Edits to a nanobody directed at a Fido domain-containing protein

Target, a Fido domain-containing protein from the Bacteroidota/Chlorobiota group: MIDLQIVEEYHNALIDQFGGNKGVRDIAGLEAALARPYMTFDQQDLYPTAIDKAAAVFESVIINHPFVDGNKRVAYLLLRLTLRDAHITMLASQIEKYDMAVSASMGHINFDQIKAWITQHSIKTQ

Starting binder, a 125-residue nanobody: QVQLVESGGGVVQPGRSLRLSCAASGSTFSIIIMGWYRQAPGKQRELVASILVDDGSTNYADSVKGRFTISRDNSKNTMYLQMNSLKPEDTAVYYCYAYATSSGNLISGRLYGYWGQGTQVTVSS

Computed backbone of the complex, before any changes:
């Protein structure tokens, strides 16, 4: 489970370093976004792999827009940390990351397309 | 545990350039944000520039925009601050900093800040 207080700490650090306003605009939307990767149906994980979980939390933070500012940055940070815990390293360029995040925020790419993007721009490390 | 070592400070005339370096060692894979702060005599430490490691996004204090450029070399775990058109007001001790996670697990990972020892930059005629 992703800890709400830890995510707010990450958000505060990002705002302190990159600007914008601190604060959660929609606490229920934030809680829902952090819970999504760990949802089950019929006692089975809906998001069983690290890539599934990373895409789920990324998409939900983008769509739910729970923070006043910095939603794309937090979304991508949570994606990266989820993948890093599974020894998956992102190889995307700065432009590729930005284009993906904007496309997701505009509804131009869906959950499955986000997963495909992660797969295409990552490598498992050991 | 992350260790940061700055270098490249010195004394220069106004209008000249300096390039600061910050070499990172230890658990460098866990670094999320790096940046530079500075502290002038009698003043509080202030943010100069930051870089987000995973996408290279940057931010600058208004007082340095257009003159300073932050960059990072992943292959050497080294961050740079290119300081052009230096002014006497830029005189300060410059500190490298990094925010890093303490754990390889998102659920238990805490965010810790790490500071270098500082390097002096003096701009005077």
């Amino acid at each position: 489970m992703i800890d709400l207080q830890i995510v707010e700490e990450y958000h505060n650090a990002l705002i302190d370093q990159f600007g914008g306003n601190k604060g959660v605009r929609d606490i229920a939307g934030l809680e829902a976004a952090l819970a999504r990767p760990y949802m089950t149906f019929d006692q089975q994980d809906l998001y069983p792999t690290a890539i599934d979980k990373a895409a789920a939390v990324f998409e939900s933070v983008i769509i739910n827009h729970p923070f006043v500012d910095g939603n794309k940055r937090v979304a991508y940070l949570l994606l990266r940390l989820t993948l890093r815990d599974a020894h998956i390293t992102m190889l995307a360029s700065q432009i590729e990351k930005y284009d993906m995040a904007v496309s997701a925020s505009m509804g131009h790419i869906n959950f499955d397309q986000i997963k495909a993007w992660i797969t295409q721009h990552s490598i498992k490390t050991q | 545990q992350v260790q940061l070592v700055e270098s490249g400070g010195g004394v220069v005339q106004p209008g000249r350039s300096l390039r600061l370096s910050c070499a990172a060692s230890g658990s460098t894979f866990s670094i999320i944000i790096m940046g530079w702060y500075r502290q002038a005599p009698g003043k509080q430490r202030e943010l100069v520039a930051s870089i987000l490691v995973d996408d290279g996004s940057t931010n600058y204090a208004d007082s340095v925009k257009g003159r300073f450029t932050i960059s990072r070399d992943n292959s050497k775990n080294t961050m740079y601050l290119q300081m052009n058109s230096l002014k006497p007001e830029d005189t300060a001790v410059y500190y490298c900093y990094a925010y890093a996670t303490s754990s390889g697990n998102l659920i238990s990972g805490r965010l810790y800040g790490y500071w270098g020892q500082g390097t002096q930059v003096t701009v005077s005629s």

The site is mostly helical. On the target, Tyr10, Ala13, Leu14, Phe18, Leu77 and Leu81 offer nonpolar surface, Gln17 offers hydrogen bonds, and Arg73, Arg80, Arg84 and Lys97 supply positive charge. Numbering is sequential along each chain and follows no antibody scheme. All structures and binding effects here are inferred by computation, not measured. Each mutant is built from and compared with the best design so far, called the reference.

1. The edit p.Ser50Tyr enlarges a CDR2 serine that hydrogen-bonds to target Gln17 and lies against Phe18. Relative to the reference, it is predicted to make a far poorer binder. No reliable pose emerges, but a ring may simply not fit here.

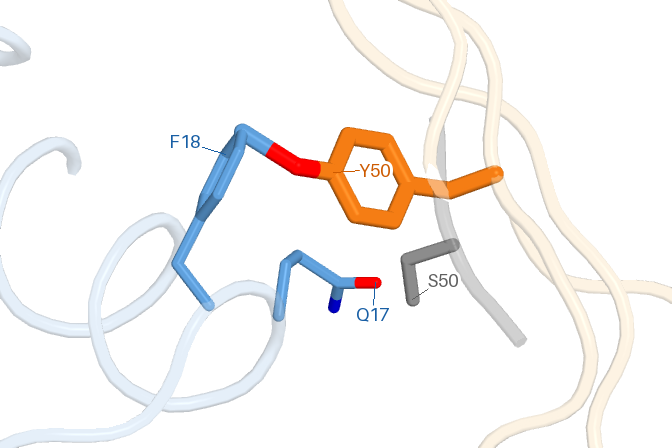
The edit p.Ser50Tyr, with the old side chain gray, the new one orange, and target Gln17 and Phe18 blue. Here and below, any dashes link polar atoms that lie close in one sampled model; some don't hold up in repeat predictions, and the text doesn't count them.

2. This mutant pairs p.Ile51Gly in CDR2 with p.Ser103Gly in CDR3. Ile51 only grazes target Phe18, and Ser103 has no steady partner. The edits are expected to leave binding about as is and are not kept. Gly51 still grazes Phe18, and binder Ser57 gains a hydrogen bond to target Lys97. Neither original side chain appears to contribute much.

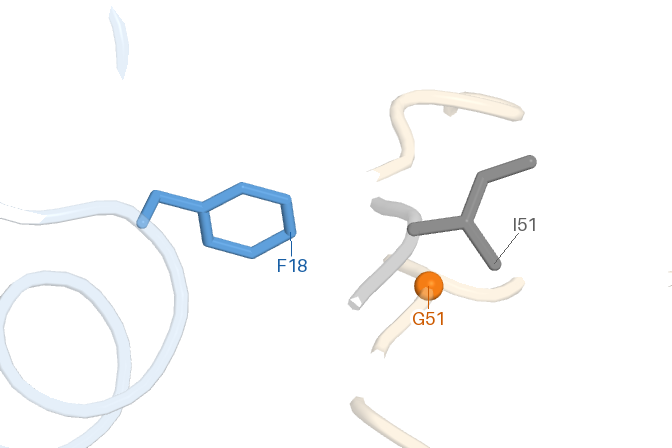
The edit p.Ile51Gly beside target Phe18.

3. The edits p.Ile31Leu and p.Asp55Thr alter a CDR1 residue that brushes target Arg80 and a CDR2 residue resting on Lys97. The binder carrying both underperforms the reference in predicted binding. Its pose is uncertain, so contacts cannot explain the loss.

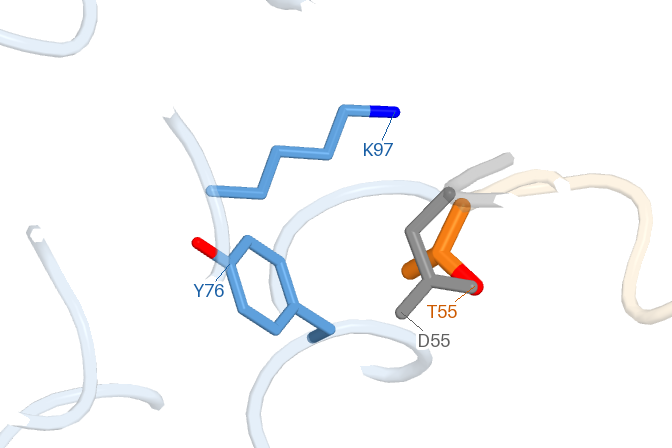
The edit p.Asp55Thr with target Tyr76 and Lys97.

4. In CDR2, p.Asp54Lys reverses the charge of a residue that lies against target Tyr76 and Arg80 and makes a backbone hydrogen bond to Lys97. The modelled association seems to deteriorate sharply. No dependable pose results, although repulsion from the target's basic residues is a plausible cause.

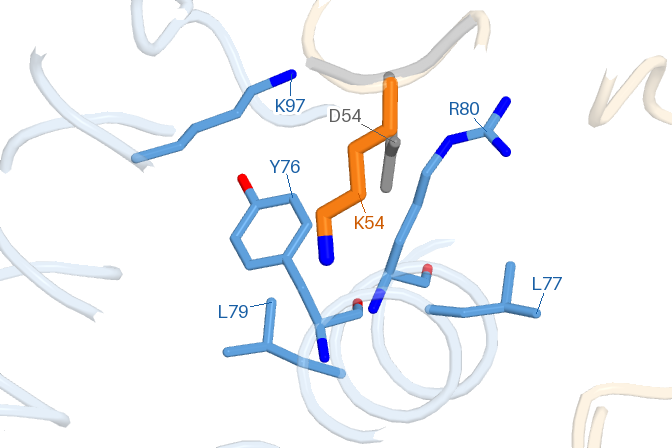
The p.Asp54Lys mutant laid onto the reference pose, with target Tyr76, Arg80 and Lys97.

5. Here p.Ile33Pro in CDR1 accompanies p.Tyr99Lys in CDR3. Ile33 contacts target Ala13, Leu14, Gln17 and Phe18, while Tyr99 meets Gln17. In the prediction, the mutant looks neither better nor worse than the reference, which stays. Both new residues touch Ala13. Binder Ser50 and Tyr97 each lose a hydrogen bond to Gln17, perhaps offset by new backbone bonds from binder Asp54 and Ile107 to target Arg80 and Asp3, respectively.

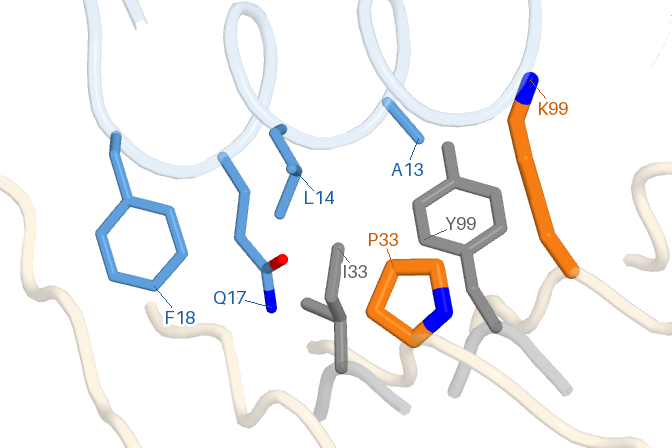
The edits p.Ile33Pro and p.Tyr99Lys with target Ala13, Leu14, Gln17 and Phe18.

6. The edit p.Phe29Ser removes a CDR1 ring that only skims target Arg80 and Arg84. With it in place, the reference is predicted to be far outperformed, and the mutant becomes the new reference. Ser29 makes a backbone hydrogen bond to Arg80 and rests against Arg84. Binder Asp55 gains a salt bridge to target Arg73, and binder Ile32 and Leu106 reach target Tyr10, although some contacts with target Leu14 and Gln17 lapse. The smaller residue probably lets the loop settle closer.

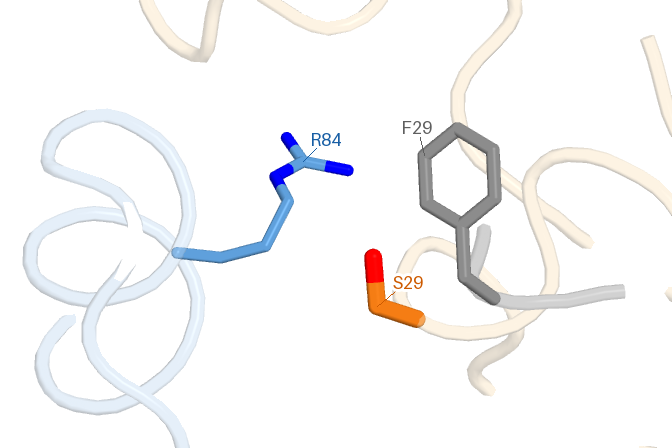
The edit p.Phe29Ser beside target Arg84.

7. Both p.Ser29Asp and p.Ile32Pro fall in CDR1, where Ser29 engages target Arg80 and Arg84, and Ile32 touches Tyr10 and Leu77. Relative to the reference, they make a poorer predicted binder. Those contacts persist and Asp29 adds a salt bridge to Arg84, but binder Leu106 and Ile107 lose contacts with target Asp85 and Met1, respectively. These CDR3 losses may outweigh the new charge pair.

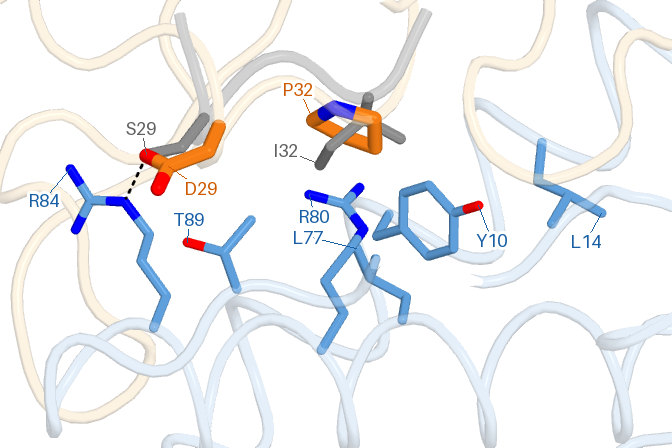
The edits p.Ser29Asp and p.Ile32Pro with target Tyr10, Leu77, Arg80 and Arg84.

8. This mutant combines p.Leu52Ile and p.Asp54Asn in CDR2. Leu52 sits against target Leu14, Phe18 and Arg73, and Asp54 now has a salt bridge to target Arg80. The pair is expected to weaken binding greatly. The mutant cannot be placed reliably; altered branching, lost charge or both could be responsible.

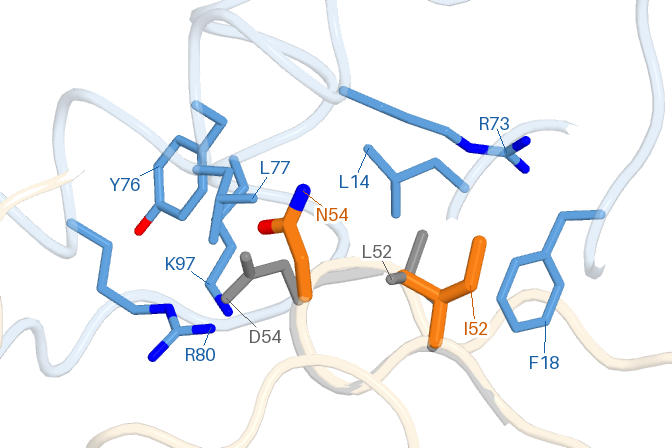
The mutant with p.Leu52Ile and p.Asp54Asn laid onto the reference pose, near target Leu14, Phe18, Arg73 and Arg80.

9. The edits p.Ile31Phe and p.Asp55Asn change a residue whose backbone bonds to target Arg80 and another that forms a salt bridge with Arg73. This binder falls far short of the reference in computed binding. Phe31 keeps its bond, but Asn55 trades the salt bridge for a backbone hydrogen bond to target Gln94. Binder Ser29 loses its hold on target Arg80 and Arg84, and binder Ser57 its bond to Arg73. Either added bulk or lost charge may be the cause.

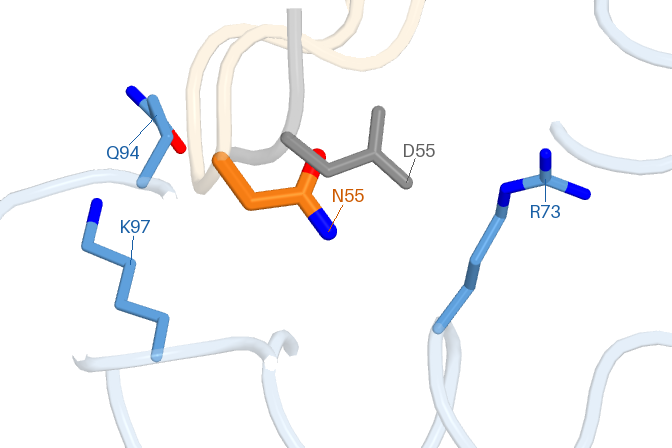
The edit p.Asp55Asn with target Arg73, Gln94 and Lys97.

10. The edit p.Ile33Leu moves the branch point of a CDR1 side chain touching target Ala13, Gln17 and Phe18. The modelled association seems to deteriorate severely. Leu33 retains Gln17 and Phe18 but loses Ala13. Proline kept that contact in mutant 5, albeit alongside another edit, so a close fit at Ala13 may be what matters.

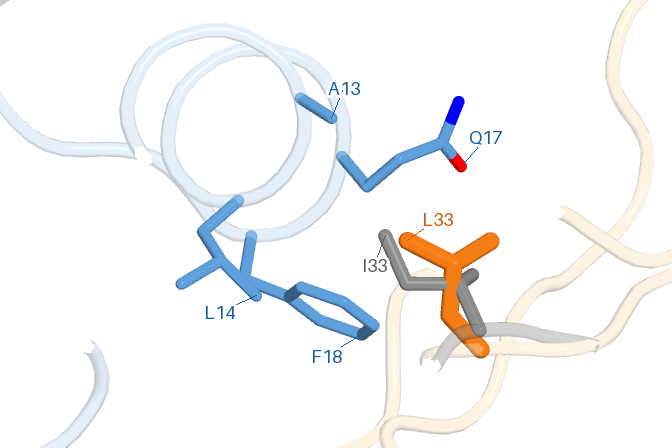
The edit p.Ile33Leu with target Ala13, Leu14, Gln17 and Phe18.

11. In CDR3, p.Thr101Leu and p.Ser108Thr replace a threonine lying on target Tyr10 and a serine grazing Ile6. The mutant looks like a better binder in the prediction and becomes the reference. Leu101 only brushes target Ile6 and Arg84, and Thr108 has no steady partner. However, binder Ser30, Asn105 and Ile107 gain contacts with target Arg84, Asp85 and Tyr38, respectively. The benefit is probably indirect, through loop shape, and cannot be assigned to either edit.

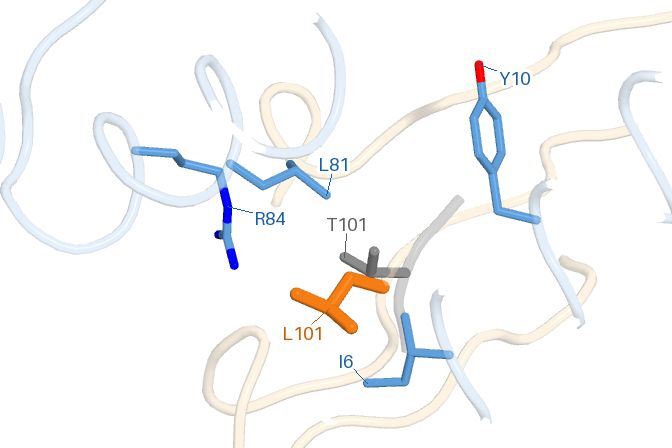
The edit p.Thr101Leu with target Ile6, Tyr10, Leu81 and Arg84.

12. The edit p.Ile107Glu puts a charge at a CDR3 position touching target Tyr38. With this change, the reference is predicted to be roughly matched, and it is retained. Glu107 instead lies against target Met1 and hydrogen-bonds to its backbone, apparently an even exchange.

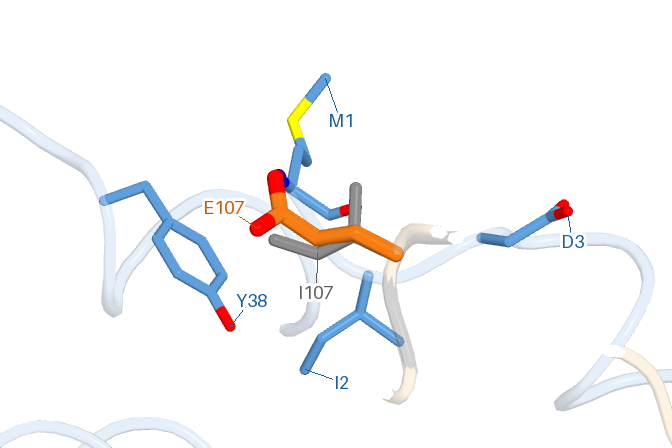
The edit p.Ile107Glu with target Met1, Ile2, Asp3 and Tyr38.

13. The edit p.Leu111Phe enlarges a CDR3 residue contacting target Ile6, Glu9 and Tyr10. Relative to the reference, it makes an equivalent predicted binder and is not kept. Phe111 holds Ile6 and Tyr10 and swaps Glu9 for target Leu81, suggesting room for either hydrophobic side chain.

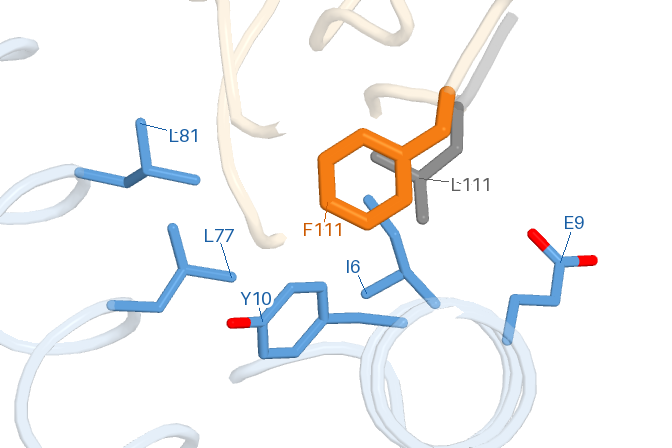
The edit p.Leu111Phe with target Ile6, Glu9, Tyr10 and Leu81.

14. Here p.Leu52Lys joins p.Leu101Phe. Leu52 nestles against target Leu14, Phe18 and Arg73, whereas Leu101 skims Ile6 and Arg84. The edits are expected to weaken binding greatly, and no trustworthy pose is found. Lysine probably suits a nonpolar patch beside an arginine poorly, though Phe101 may also contribute.

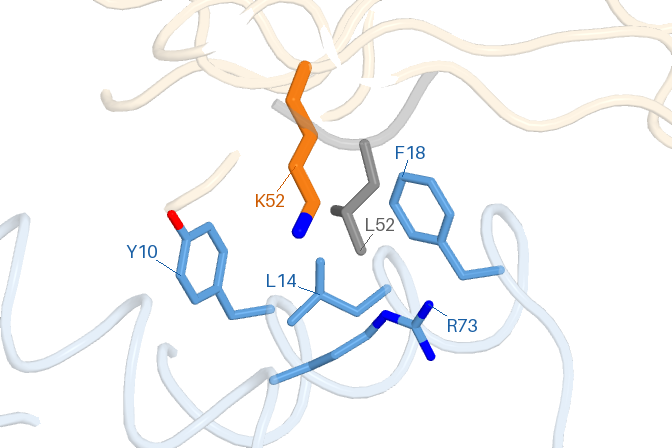
The edit p.Leu52Lys with target Tyr10, Leu14, Phe18 and Arg73.

15. The edit p.Asp54Tyr replaces the CDR2 acid that pairs with target Arg80 and also contacts Tyr76 and Lys97. The resulting binder underperforms the reference by a wide predicted margin. Tyr54 lies against target Arg73, Tyr76 and Lys97 and keeps the backbone bond to Lys97, but the salt bridge is gone. Together with mutants 4 and 8, this suggests that the position needs its negative charge.

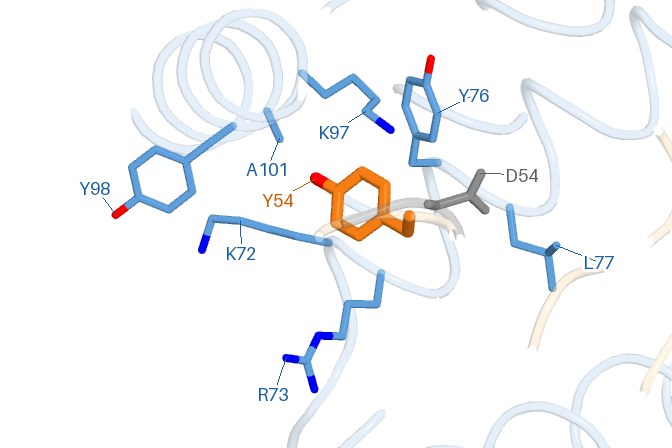
The edit p.Asp54Tyr with target Arg73, Tyr76 and Lys97.

16. The edit p.Gly109Tyr adds a ring where CDR3 lightly touches target Ile6. The computed association seems to deteriorate. Tyr109 makes fuller contact with Ile6, so the contacts do not explain the result; the loop may need glycine's flexibility.

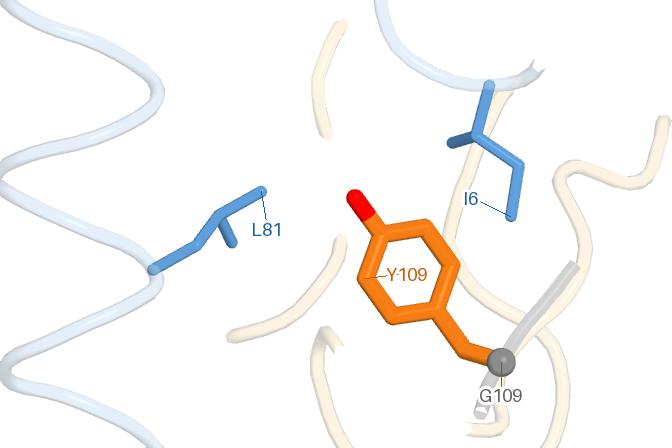
The edit p.Gly109Tyr with target Ile6 and Leu81.

17. The edit p.Leu106Lys alters a CDR3 residue that sits against target Ile2, Leu78 and Leu81 and bonds backbone to backbone with Asp3. With this change, the reference is predicted to remain much the better binder. Lys106 gives up these contacts for a backbone hydrogen bond to target Asp85, and other contacts in CDR1 and CDR3 shift. The hydrophobic patch probably cannot accommodate a charge.

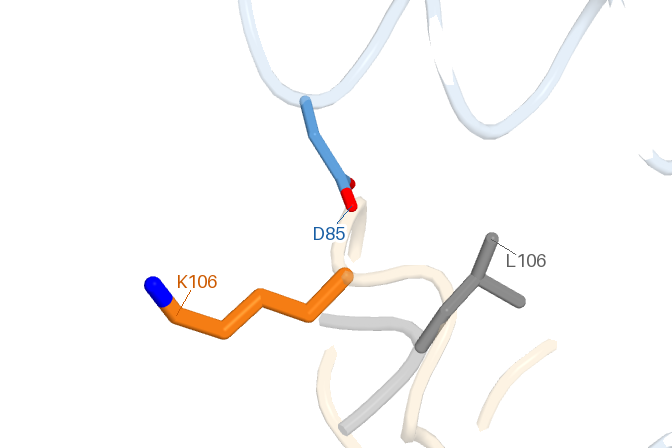
The edit p.Leu106Lys near target Asp85, with the reference binder laid onto the mutant's pose.

The best design overall is mutant 11, which carries p.Phe29Ser, p.Thr101Leu and p.Ser108Thr. It is predicted to bind far better than the starting nanobody, and its interface is modelled with confidence.

Final binder: QVQLVESGGGVVQPGRSLRLSCAASGSTSSIIIMGWYRQAPGKQRELVASILVDDGSTNYADSVKGRFTISRDNSKNTMYLQMNSLKPEDTAVYYCYAYALSSGNLITGRLYGYWGQGTQVTVSS

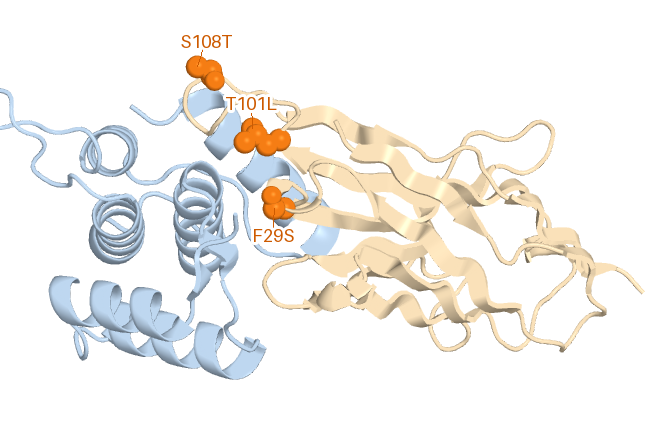
The final complex, with the target pale blue, the binder pale orange, and side chains that differ from the start as orange spheres.

Against this target, the predictions favor acidic CDR2 residues facing the basic patch: binder Asp54 opposite target Arg80 and, less firmly established, binder Asp55 opposite target Arg73. They also favor well-fitted aliphatic side chains, with binder Ile33 on target Ala13 and Phe18, binder Leu106 on target Ile2, Leu78 and Leu81, and probably binder Leu52 on target Leu14 and Phe18. Serine is preferred to an aromatic ring at binder position 29, beside target Arg80 and Arg84, and at 50, beside target Gln17. In CDR3, Leu101 and Thr108 are favored as a pair, while position 107 tolerates glutamate and 111 phenylalanine. The predictions argue against tyrosine at binder positions 50, 54 and 109, leucine at 33, removal of the CDR2 negative charges, and lysine in place of Leu106 or, probably, Leu52.